Mutations in a minibinder designed against proteasome assembly chaperone 4

The starting design was a 91-residue minibinder that laid its first two helices across the strands and adjoining loops of its target, proteasome assembly chaperone 4 from Hymenoptera. Nothing here was measured: all structures and outcomes were computed.

Target sequence: MTTDKEEVTKHQLLPCSFKFYDFNFEAGQVRFSCHIIKMEASLYLWAGDFPTGSMNDLTFALLSQYETLPISTRLMGSLADTTSTNFAKRLAKKIGKPVYVSFNIGTDNLSLPAVEKRIFQEFKEHPEILSFD

Starting binder sequence: MNRRLRLLVAPARIIAKAFKKHGMPEMAENMLDNLKDSLKEKIKELKKSDYYKKHPKKSEKYIKKLEKIIDKIDKEGIDVDLDELEKLLNS

Predicted starting complex, target first:
């Protein structure tokens, strides 16, 4: 679809420098959008069903310098912890920075691994998304 | 309790402002609505808890802090002053 136009030539300075990455994906029969806000030393990732835009979940995760496993806590939401929690922990471990994750994809558990795999494939093809200078 | 509340309020406000500046104001409003709903749910949970029964004065003081934060978000939206919210959390 449209991942090659991720260039963020219009950096807007909010209290910190932010970069946005916006994607529309298909994984199996699931169409979803992903919005990433790269903040100074952390990353927010939203993934949701194409027509909605709900923000029913917010999970925080980080990898402390004294532990090999990430820790997480749910900040908002009524959805199952496993989806956002597992993804947030994986992402925090991969980038070594705090992450905020909101998964709002109304699909069954069989489709969620495909969605996660598709997102991480995008990171593999565009490693600059997860790079902090 | 205040540390966890600060971890929720500060990033939610920052993320909402970022969405608005990026041309996605509905996502910003959704984030702020979820923040308010989360605070309201915390008030409901506290009022039902054993802690409230044992410490009603401390609990009501904390509930008033949460209600002030909700009111400020209602009035100011994404422009809510984070420093002012942090002062409320620490009072």
């Amino acid at each position: 679809m449209t991942t090659d136009k991720e260039e963020v030539t219009k950096h807007q300075l909010l209290p910190c420098s932010f970069k946005f990455y916006d994607f529309n994906f298909e994984a199996g029969q699931v169409r979803f959008s992903c919005h990433i806000i790269k903040m100074e030393a952390s990353l927010y990732l939203w993934a949701g069903d194409f027509p909605t835009g709900s923000m029913n979940d917010l999970t925080f995760a980080l990898l402390s310098q004294y532990e090999t496993l990430p820790i997480s806590t749910r900040l908002m939401g009524s959805l199952a912890d496993t989806t956002s929690t597992n993804f947030a922990k994986r992402l925090a471990k991969k980038i070594g920075k705090p992450v905020y994750v909101s998964f709002n994809i109304g699909t069954d558990n069989l489709s969620l691994p495909a969605v996660e795999k598709r997102i991480f494939q995008e990171f593999k093809e565009h490693p600059e998304i997860l790079s902090f200078d | 309790m205040n540390r966890r509340l600060r971890l929720l309020v500060a990033p939610a406000r920052i993320i909402a402002k970022a969405f608005k500046k990026h041309g996605m104001p509905e996502m910003a409003e959704n984030m702020l609505d979820n923040l308010k709903d989360s605070l309201k749910e915390k008030i409901k949970e506290l009022k039902k808890s054993d802690y409230y029964k044992k410490h009603p004065k401390k609990s009501e003081k904390y509930i008033k802090k949460l209600e002030k934060i909700i009111d400020k978000i209602d009035k100011e939206g994404i422009d809510v002053d984070l420093d002012e919210l942090e002062k409320l959390l620490n009072s």

On the binder's first helix, Leu7 and Leu8 rested on target Leu75, Pro11 on target Tyr100, and Ile15 on target Tyr44. Binder Ala18 and Phe19 lay against a hydrophobic patch around target Phe20 and Ile37. On the second helix, binder Met27 and Met31 both met target Met55, while binder Asn30 and Asn34 hydrogen-bonded to the backbone of the same target loop.

In round 1, p.Ala18Lys, p.Phe19Ala, p.Met27Lys and p.Ser38Phe were predicted to impair binding severely, and the variant could not be placed reliably on the target. Binder Phe19 had touched target Phe20, Ile37, Tyr44 and Met55, and binder Met27 had lain against target Trp46. Removing the ring while bringing two charges onto this largely nonpolar surface plausibly undermined the interface.

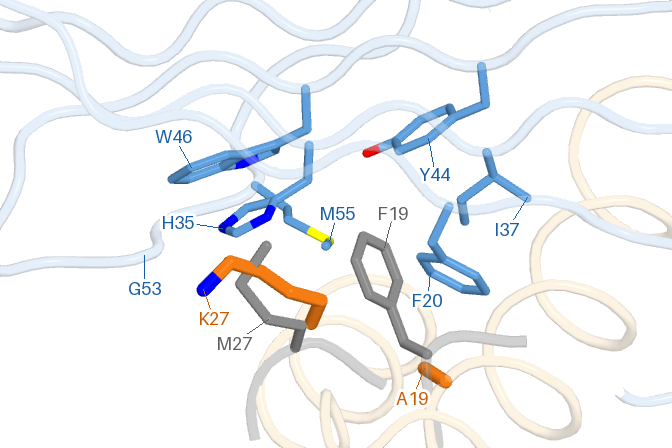
Binder p.Met27Lys and p.Phe19Ala, overlaid on the earlier pose near target Phe20, Tyr44 and Trp46, with old side chains gray, new ones orange and target residues blue. Throughout, dashed lines are the polar contacts of just the one model drawn; only those that persist from model to model count as bonds in the text.

In round 2, the variant with p.Ala18Gln, p.Phe19Ala, p.Met31Phe and p.Asp37Gly lost much of the starting design's predicted affinity and had no dependable binding position. Binder Phe19 was again truncated, and a rigid ring replaced the flexible Met31 that had fitted among target Tyr44, Met55 and Met76. Binder Asp37 had made no lasting contact, although glycine can destabilize a helix.

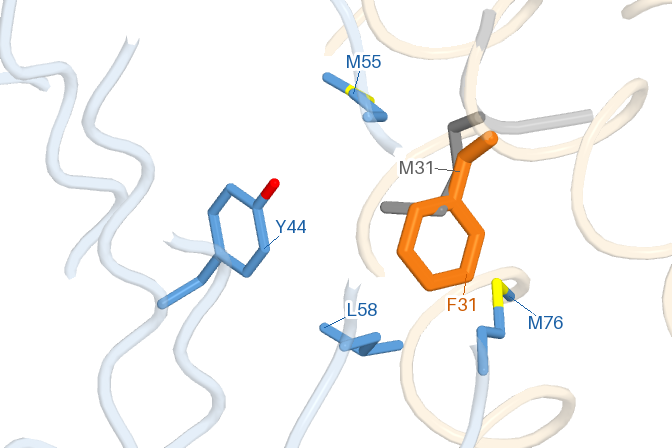
Binder p.Met31Phe, overlaid on the earlier pose near target Tyr44, Met55 and Met76.

In round 3, introducing p.Pro11Asn and p.Asn34Gln gave looser predicted binding. Binder Asn11 added a hydrogen bond to target Tyr100, and binder Gln34 kept the bond to the backbone of target Met55 while reaching target Met76. However, binder Met31 and Leu35 both lost contact with that methionine. The new polar contact may not have repaid the lost hydrophobic packing.

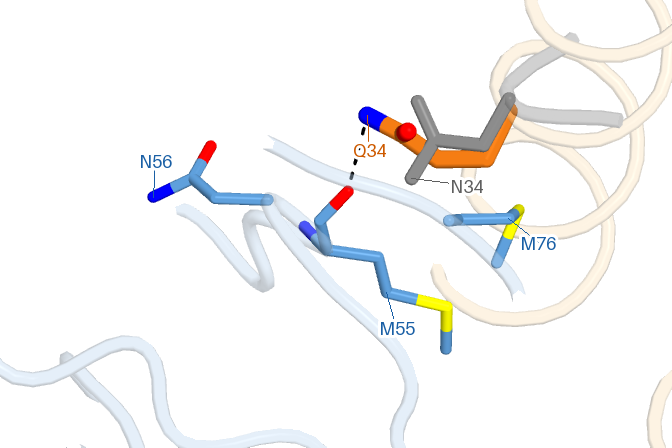
Binder p.Asn34Gln with target Met55, Asn56 and Met76.

In round 4, p.Ile15Phe, p.Ala18Trp, p.Phe19Leu and p.Met24Leu seemed to diminish modelled affinity sharply, leaving the binder's placement uncertain. The small binder Ala18 had nestled against target Phe18, Phe20 and Ile37, and binder Met24 had touched target His35. All the replacements were hydrophobic, which suggested a problem of shape, perhaps excess bulk at binder positions 15 and 18.

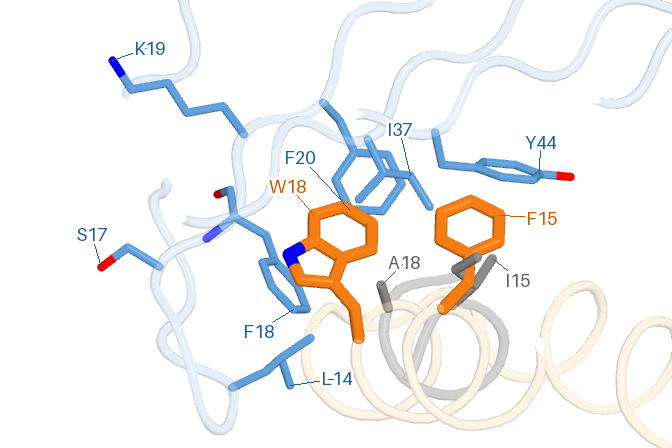
Binder p.Ala18Trp and p.Ile15Phe, overlaid on the earlier pose near target Phe18, Phe20, Ile37 and Tyr44.

In round 5, predicted engagement of the target by the p.Ile15Gly and p.Lys17Glu variant waned greatly, and no trustworthy complex emerged. Glycine removed the side chain that had leaned on target Tyr44 and may also have loosened the first helix. Binder Lys17 had no persistent partner on the target, but an effect of its charge reversal could not be excluded.

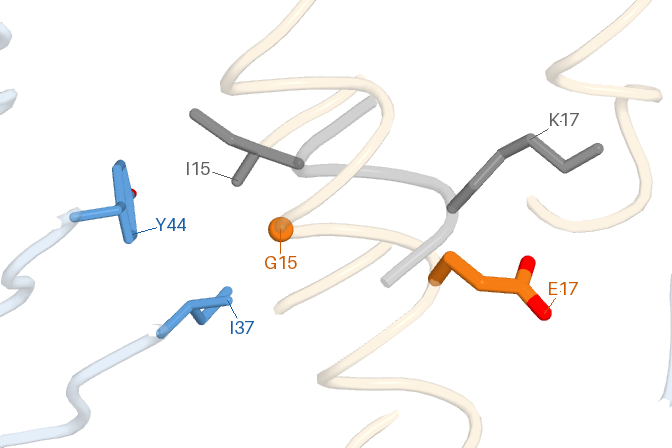
Binder p.Ile15Gly and p.Lys17Glu with target Ile37 and Tyr44.

In round 6, the combination of p.Arg4Lys, p.Asn30Glu, p.Met31Phe and p.Ser38Val was a large loss for predicted binding. Binder Glu30 hydrogen-bonded to the target backbone at Met55 instead of Gly53. Binder Phe31 kept target Met55 but gave up Tyr44 and Met76, and binder Leu35 also left target Met76. New contacts from binder Lys4 to target Thr73 and binder Asn34 to target Met76 apparently did not offset the thinner packing.

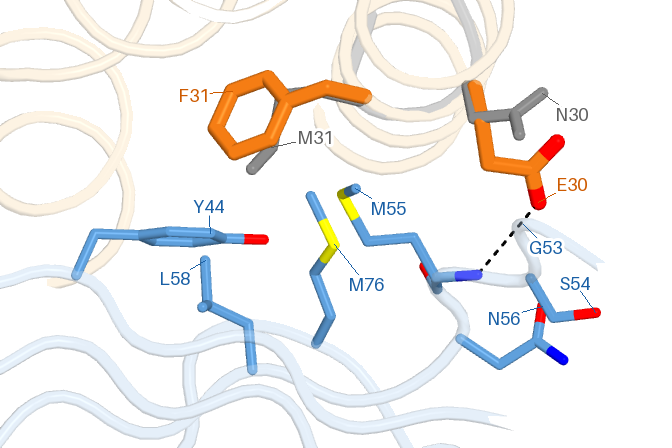
Binder p.Met31Phe and p.Asn30Glu with target Tyr44, Gly53, Met55 and Met76.

In round 7, p.Leu7Ile, p.Ile14Lys, p.Lys17Arg and p.Met24Ala were expected to impair binding heavily, and the bound arrangement was unresolved. Binder Leu7 had covered target Phe60 and Leu75, binder Ile14 target Phe18, and binder Met24 target His35. Reshaping the first side chain, charging the second and shortening the third may have eroded packing along the interface.

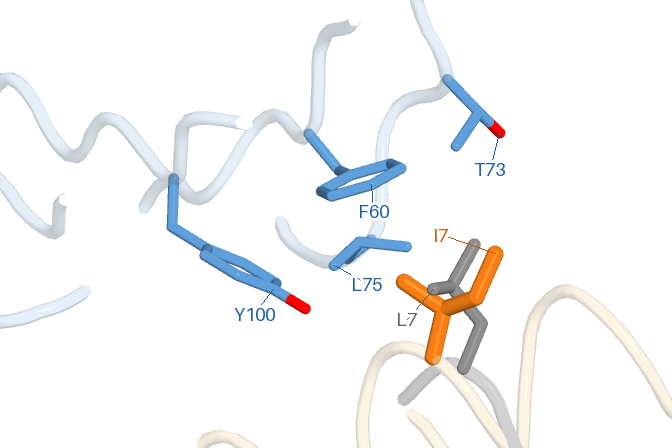
Binder p.Leu7Ile with target Phe60, Thr73, Leu75 and Tyr100.

In round 8, the p.Ile14Ala and p.Phe19Trp variant roughly kept its predicted affinity and was not adopted. Binder Trp19 retained target Ile37, Tyr44 and Met55, exchanging target Phe20 for His35 and Trp46. Binder Ala14 only grazed target Phe18, which binder Lys21 now reached. The site thus appeared to accommodate a larger aromatic ring, although opposing effects of the two mutations could have cancelled.

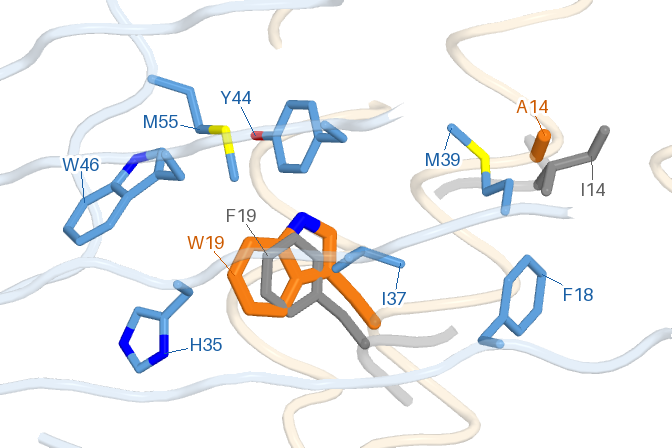
Binder p.Phe19Trp and p.Ile14Ala with target Phe18, His35, Tyr44 and Trp46.

In round 9, introducing p.Arg4Lys, p.Ile15Leu, p.Ala18Lys and p.Met31Leu gave far looser computed binding, with no convincing placement. Lysine again put a long, charged side chain where binder Ala18 had faced target Phe18, Phe20 and Ile37. The leucines preserved hydrophobicity near target Tyr44 but altered side-chain shape, so they too could have contributed.

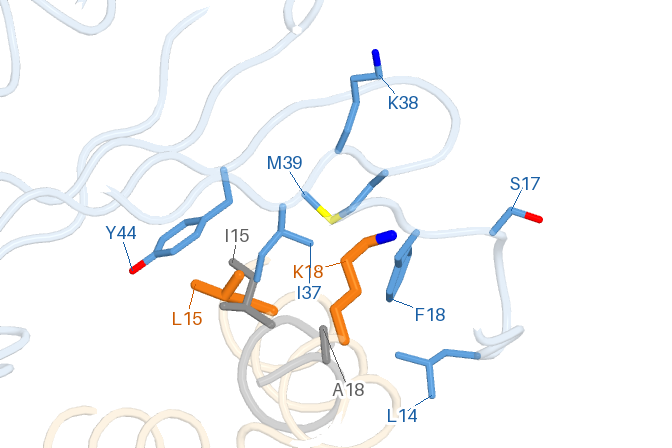
Binder p.Ala18Lys and p.Ile15Leu, overlaid on the earlier pose near target Phe18, Ile37 and Tyr44.

In round 10, p.Lys21Glu, p.Leu35Met, p.Leu82Phe and p.Leu85Phe seemed to leave predicted affinity intact. Binder Met35 only brushed target Met76, where leucine had packed, but binder Asn34 gained contact there. Binder Glu21 scarcely reached target Pro15, and the new phenylalanines on the fifth helix were outside the interface. The starting design remained the best design so far.

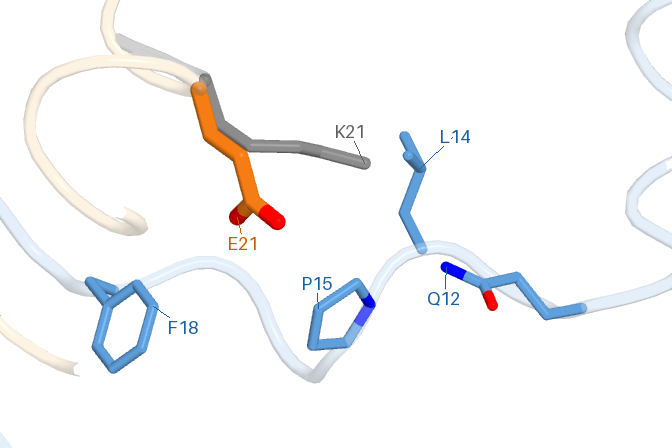
Binder p.Lys21Glu with target Gln12, Leu14, Pro15 and Phe18.

In round 11, predicted engagement of the target by the p.Phe19Tyr and p.Lys21Glu variant intensified, and it became the best design so far. Binder Tyr19 kept the phenylalanine's packing and added hydrogen bonds to target His35 and Tyr44. Binder Met24 and Met27 gained target Phe50, while binder His22 lost its hydrogen bond to target Asp22. A hydroxyl would suit the polar groups within this hydrophobic patch, and binder Glu21 made no lasting contact, but neither mutation was tested alone.

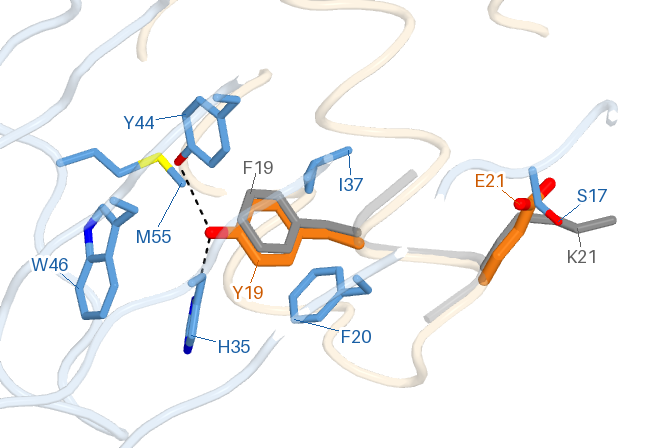
Binder p.Phe19Tyr and p.Lys21Glu with target Phe20, His35, Ile37 and Tyr44.

In round 12, adding p.Ala18Gly and p.Tyr19Ile to that design was a large loss for predicted binding, and the complex became ill-defined. Isoleucine could supply neither the broad ring of binder Tyr19 nor its hydrogen bonds to target His35 and Tyr44, which offered a plausible explanation. Glycine removed a methyl group that had touched target Ile37, but this round did not show whether that mattered.

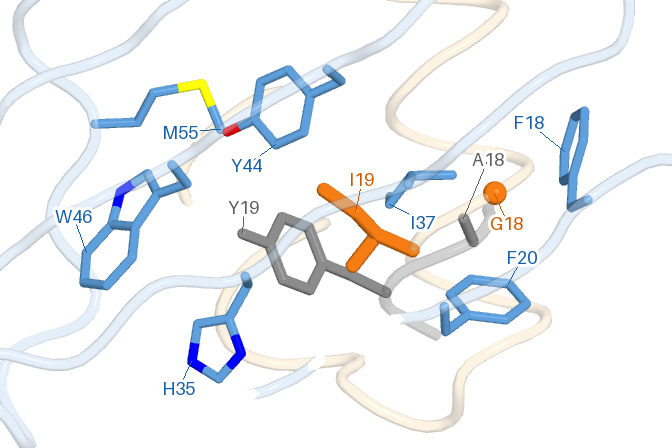
Binder p.Tyr19Ile and p.Ala18Gly with target Phe20, His35, Ile37 and Tyr44.

In round 13, p.Leu8His and p.Ala18Asp were predicted to impair binding greatly, with no reliable bound position. Binder Leu8 had rested on target Leu75 and Met76, and binder Ala18 on target Ile37. Both replacements brought polar groups toward nonpolar side chains, where shedding water would probably be costly.

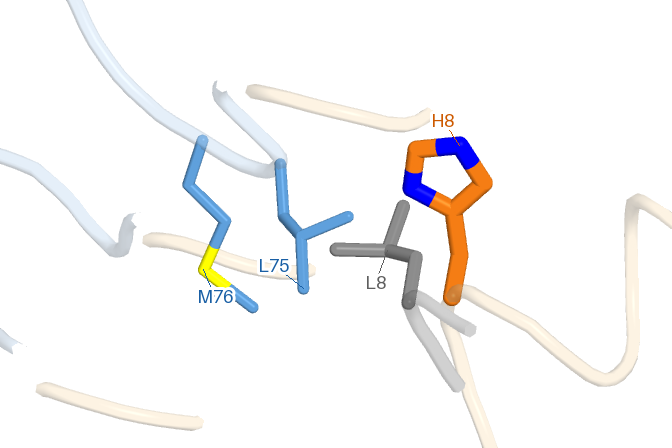
Binder p.Leu8His, overlaid on the earlier pose near target Leu75 and Met76.

In round 14, the variant with p.Leu8Ser, p.His22Asp, p.Asn30Asp and p.Leu35Gln lost predicted affinity. Binder Ser8 hardly reached target Leu75, and binder Asp30 lacked the hydrogen bond to the backbone of target Gly53. Binder Asp22 still touched target Phe20 but sat near the target's own Asp22, inviting repulsion. Binder Gln35 stayed against target Met76. Losses in packing, hydrogen bonding and charge matching may have added up.

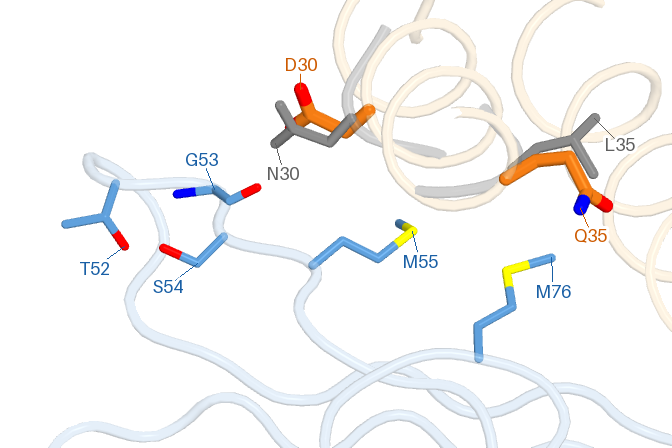
Binder p.Asn30Asp and p.Leu35Gln with target Gly53, Met55 and Met76.

In round 15, introducing p.Arg4Tyr, p.Leu7Val, p.Tyr19Asp and p.Glu21Leu gave much looser predicted binding, and the binder found no settled position. Aspartate replaced the ring among target Phe20, Ile37, Tyr44 and Met55 with a short, charged side chain, probably a poor match. Valine also shortened the binder side chain that had reached target Phe60.

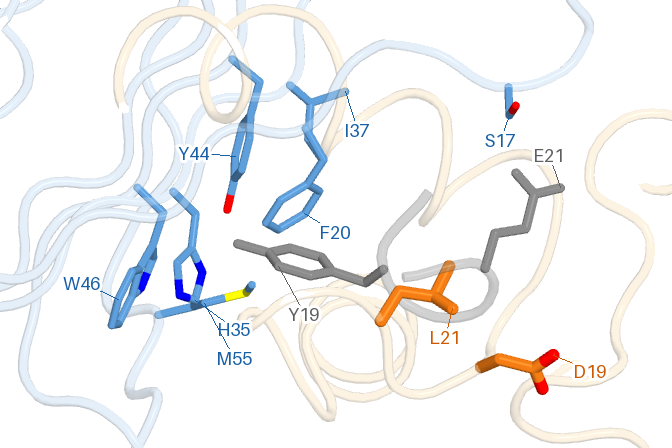
Binder p.Tyr19Asp and p.Glu21Leu, overlaid on the earlier pose near target Phe20, His35 and Tyr44.

In round 16, p.Met1Ser, p.Pro11Ala, p.Ala18Gly and p.His22Ser seemed to enhance predicted affinity over the round 11 design, and all were carried forward. Binder Ala11 kept target Tyr100, binder Ser22 kept target Phe20, and binder Gly18 only skimmed target Phe18 and Ile37. Binder Ser1 stayed outside the interface. Binder Arg4, Ile15 and Lys17 gained target Thr73, Leu58 and Phe18, respectively, although binder Met31 lost target Tyr44. Smaller side chains and the removal of a helix-distorting proline may together have let the first helix seat better.

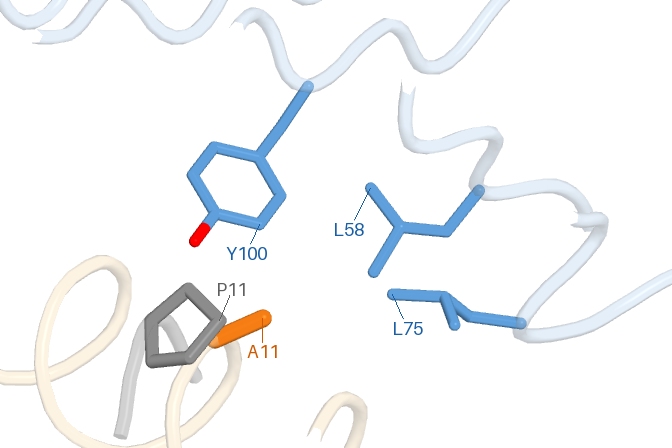
Binder p.Pro11Ala with target Leu58, Leu75 and Tyr100.

In round 17, predicted engagement by the variant with p.Ala11Glu, p.Ile15Val, p.Asn30Glu and p.Asn34Glu waned steeply relative to the best design so far, and its placement was doubtful. Valine trimmed the side chain touching target Tyr44 and Leu58. The glutamates brought charge toward target Tyr100 and the target backbone at Gly53 and Met55, where, unlike asparagine, they could not normally donate hydrogen bonds. Any of these changes could have contributed.

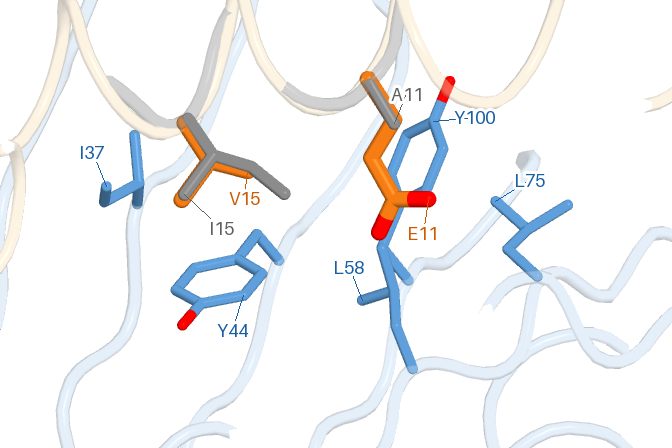
Binder p.Ala11Glu and p.Ile15Val, overlaid on the earlier pose near target Tyr44, Leu58 and Tyr100.

The best design overall came from round 16 and carried p.Met1Ser, p.Pro11Ala, p.Ala18Gly, p.Phe19Tyr, p.Lys21Glu and p.His22Ser. It was predicted to bind far better than the starting design, through a confidently modelled interface.

Final binder sequence: SNRRLRLLVAAARIIAKGYKESGMPEMAENMLDNLKDSLKEKIKELKKSDYYKKHPKKSEKYIKKLEKIIDKIDKEGIDVDLDELEKLLNS

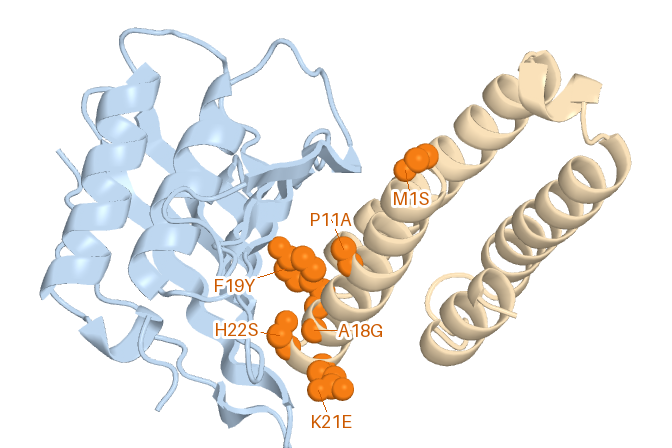
The final complex, with the target pale blue, the binder pale orange and side chains differing from the start as orange spheres.

Because mutations always came in groups, preferences at single positions remained inferences. The predictions favored an aromatic residue at binder position 19, especially tyrosine, which packed among target Phe20, Ile37 and Met55 while hydrogen-bonding to target His35 and Tyr44. Along the same binder helix they favored leucines at 7 and 8 against target Leu75, isoleucine at 15 against target Tyr44 and Leu58, and small residues at 11, 18 and 22. Further along the binder they favored flexible methionines at 24, 27 and 31, spanning target His35 to Met76, and asparagines at 30 and 34 to bond with the target loop's backbone. They disfavored binders with a nonaromatic residue at 19, bulk or charge at 18, a polar residue at 8, phenylalanine at 31, or acidic side chains facing target Asp22 or the loop around target Gly53 and Met55.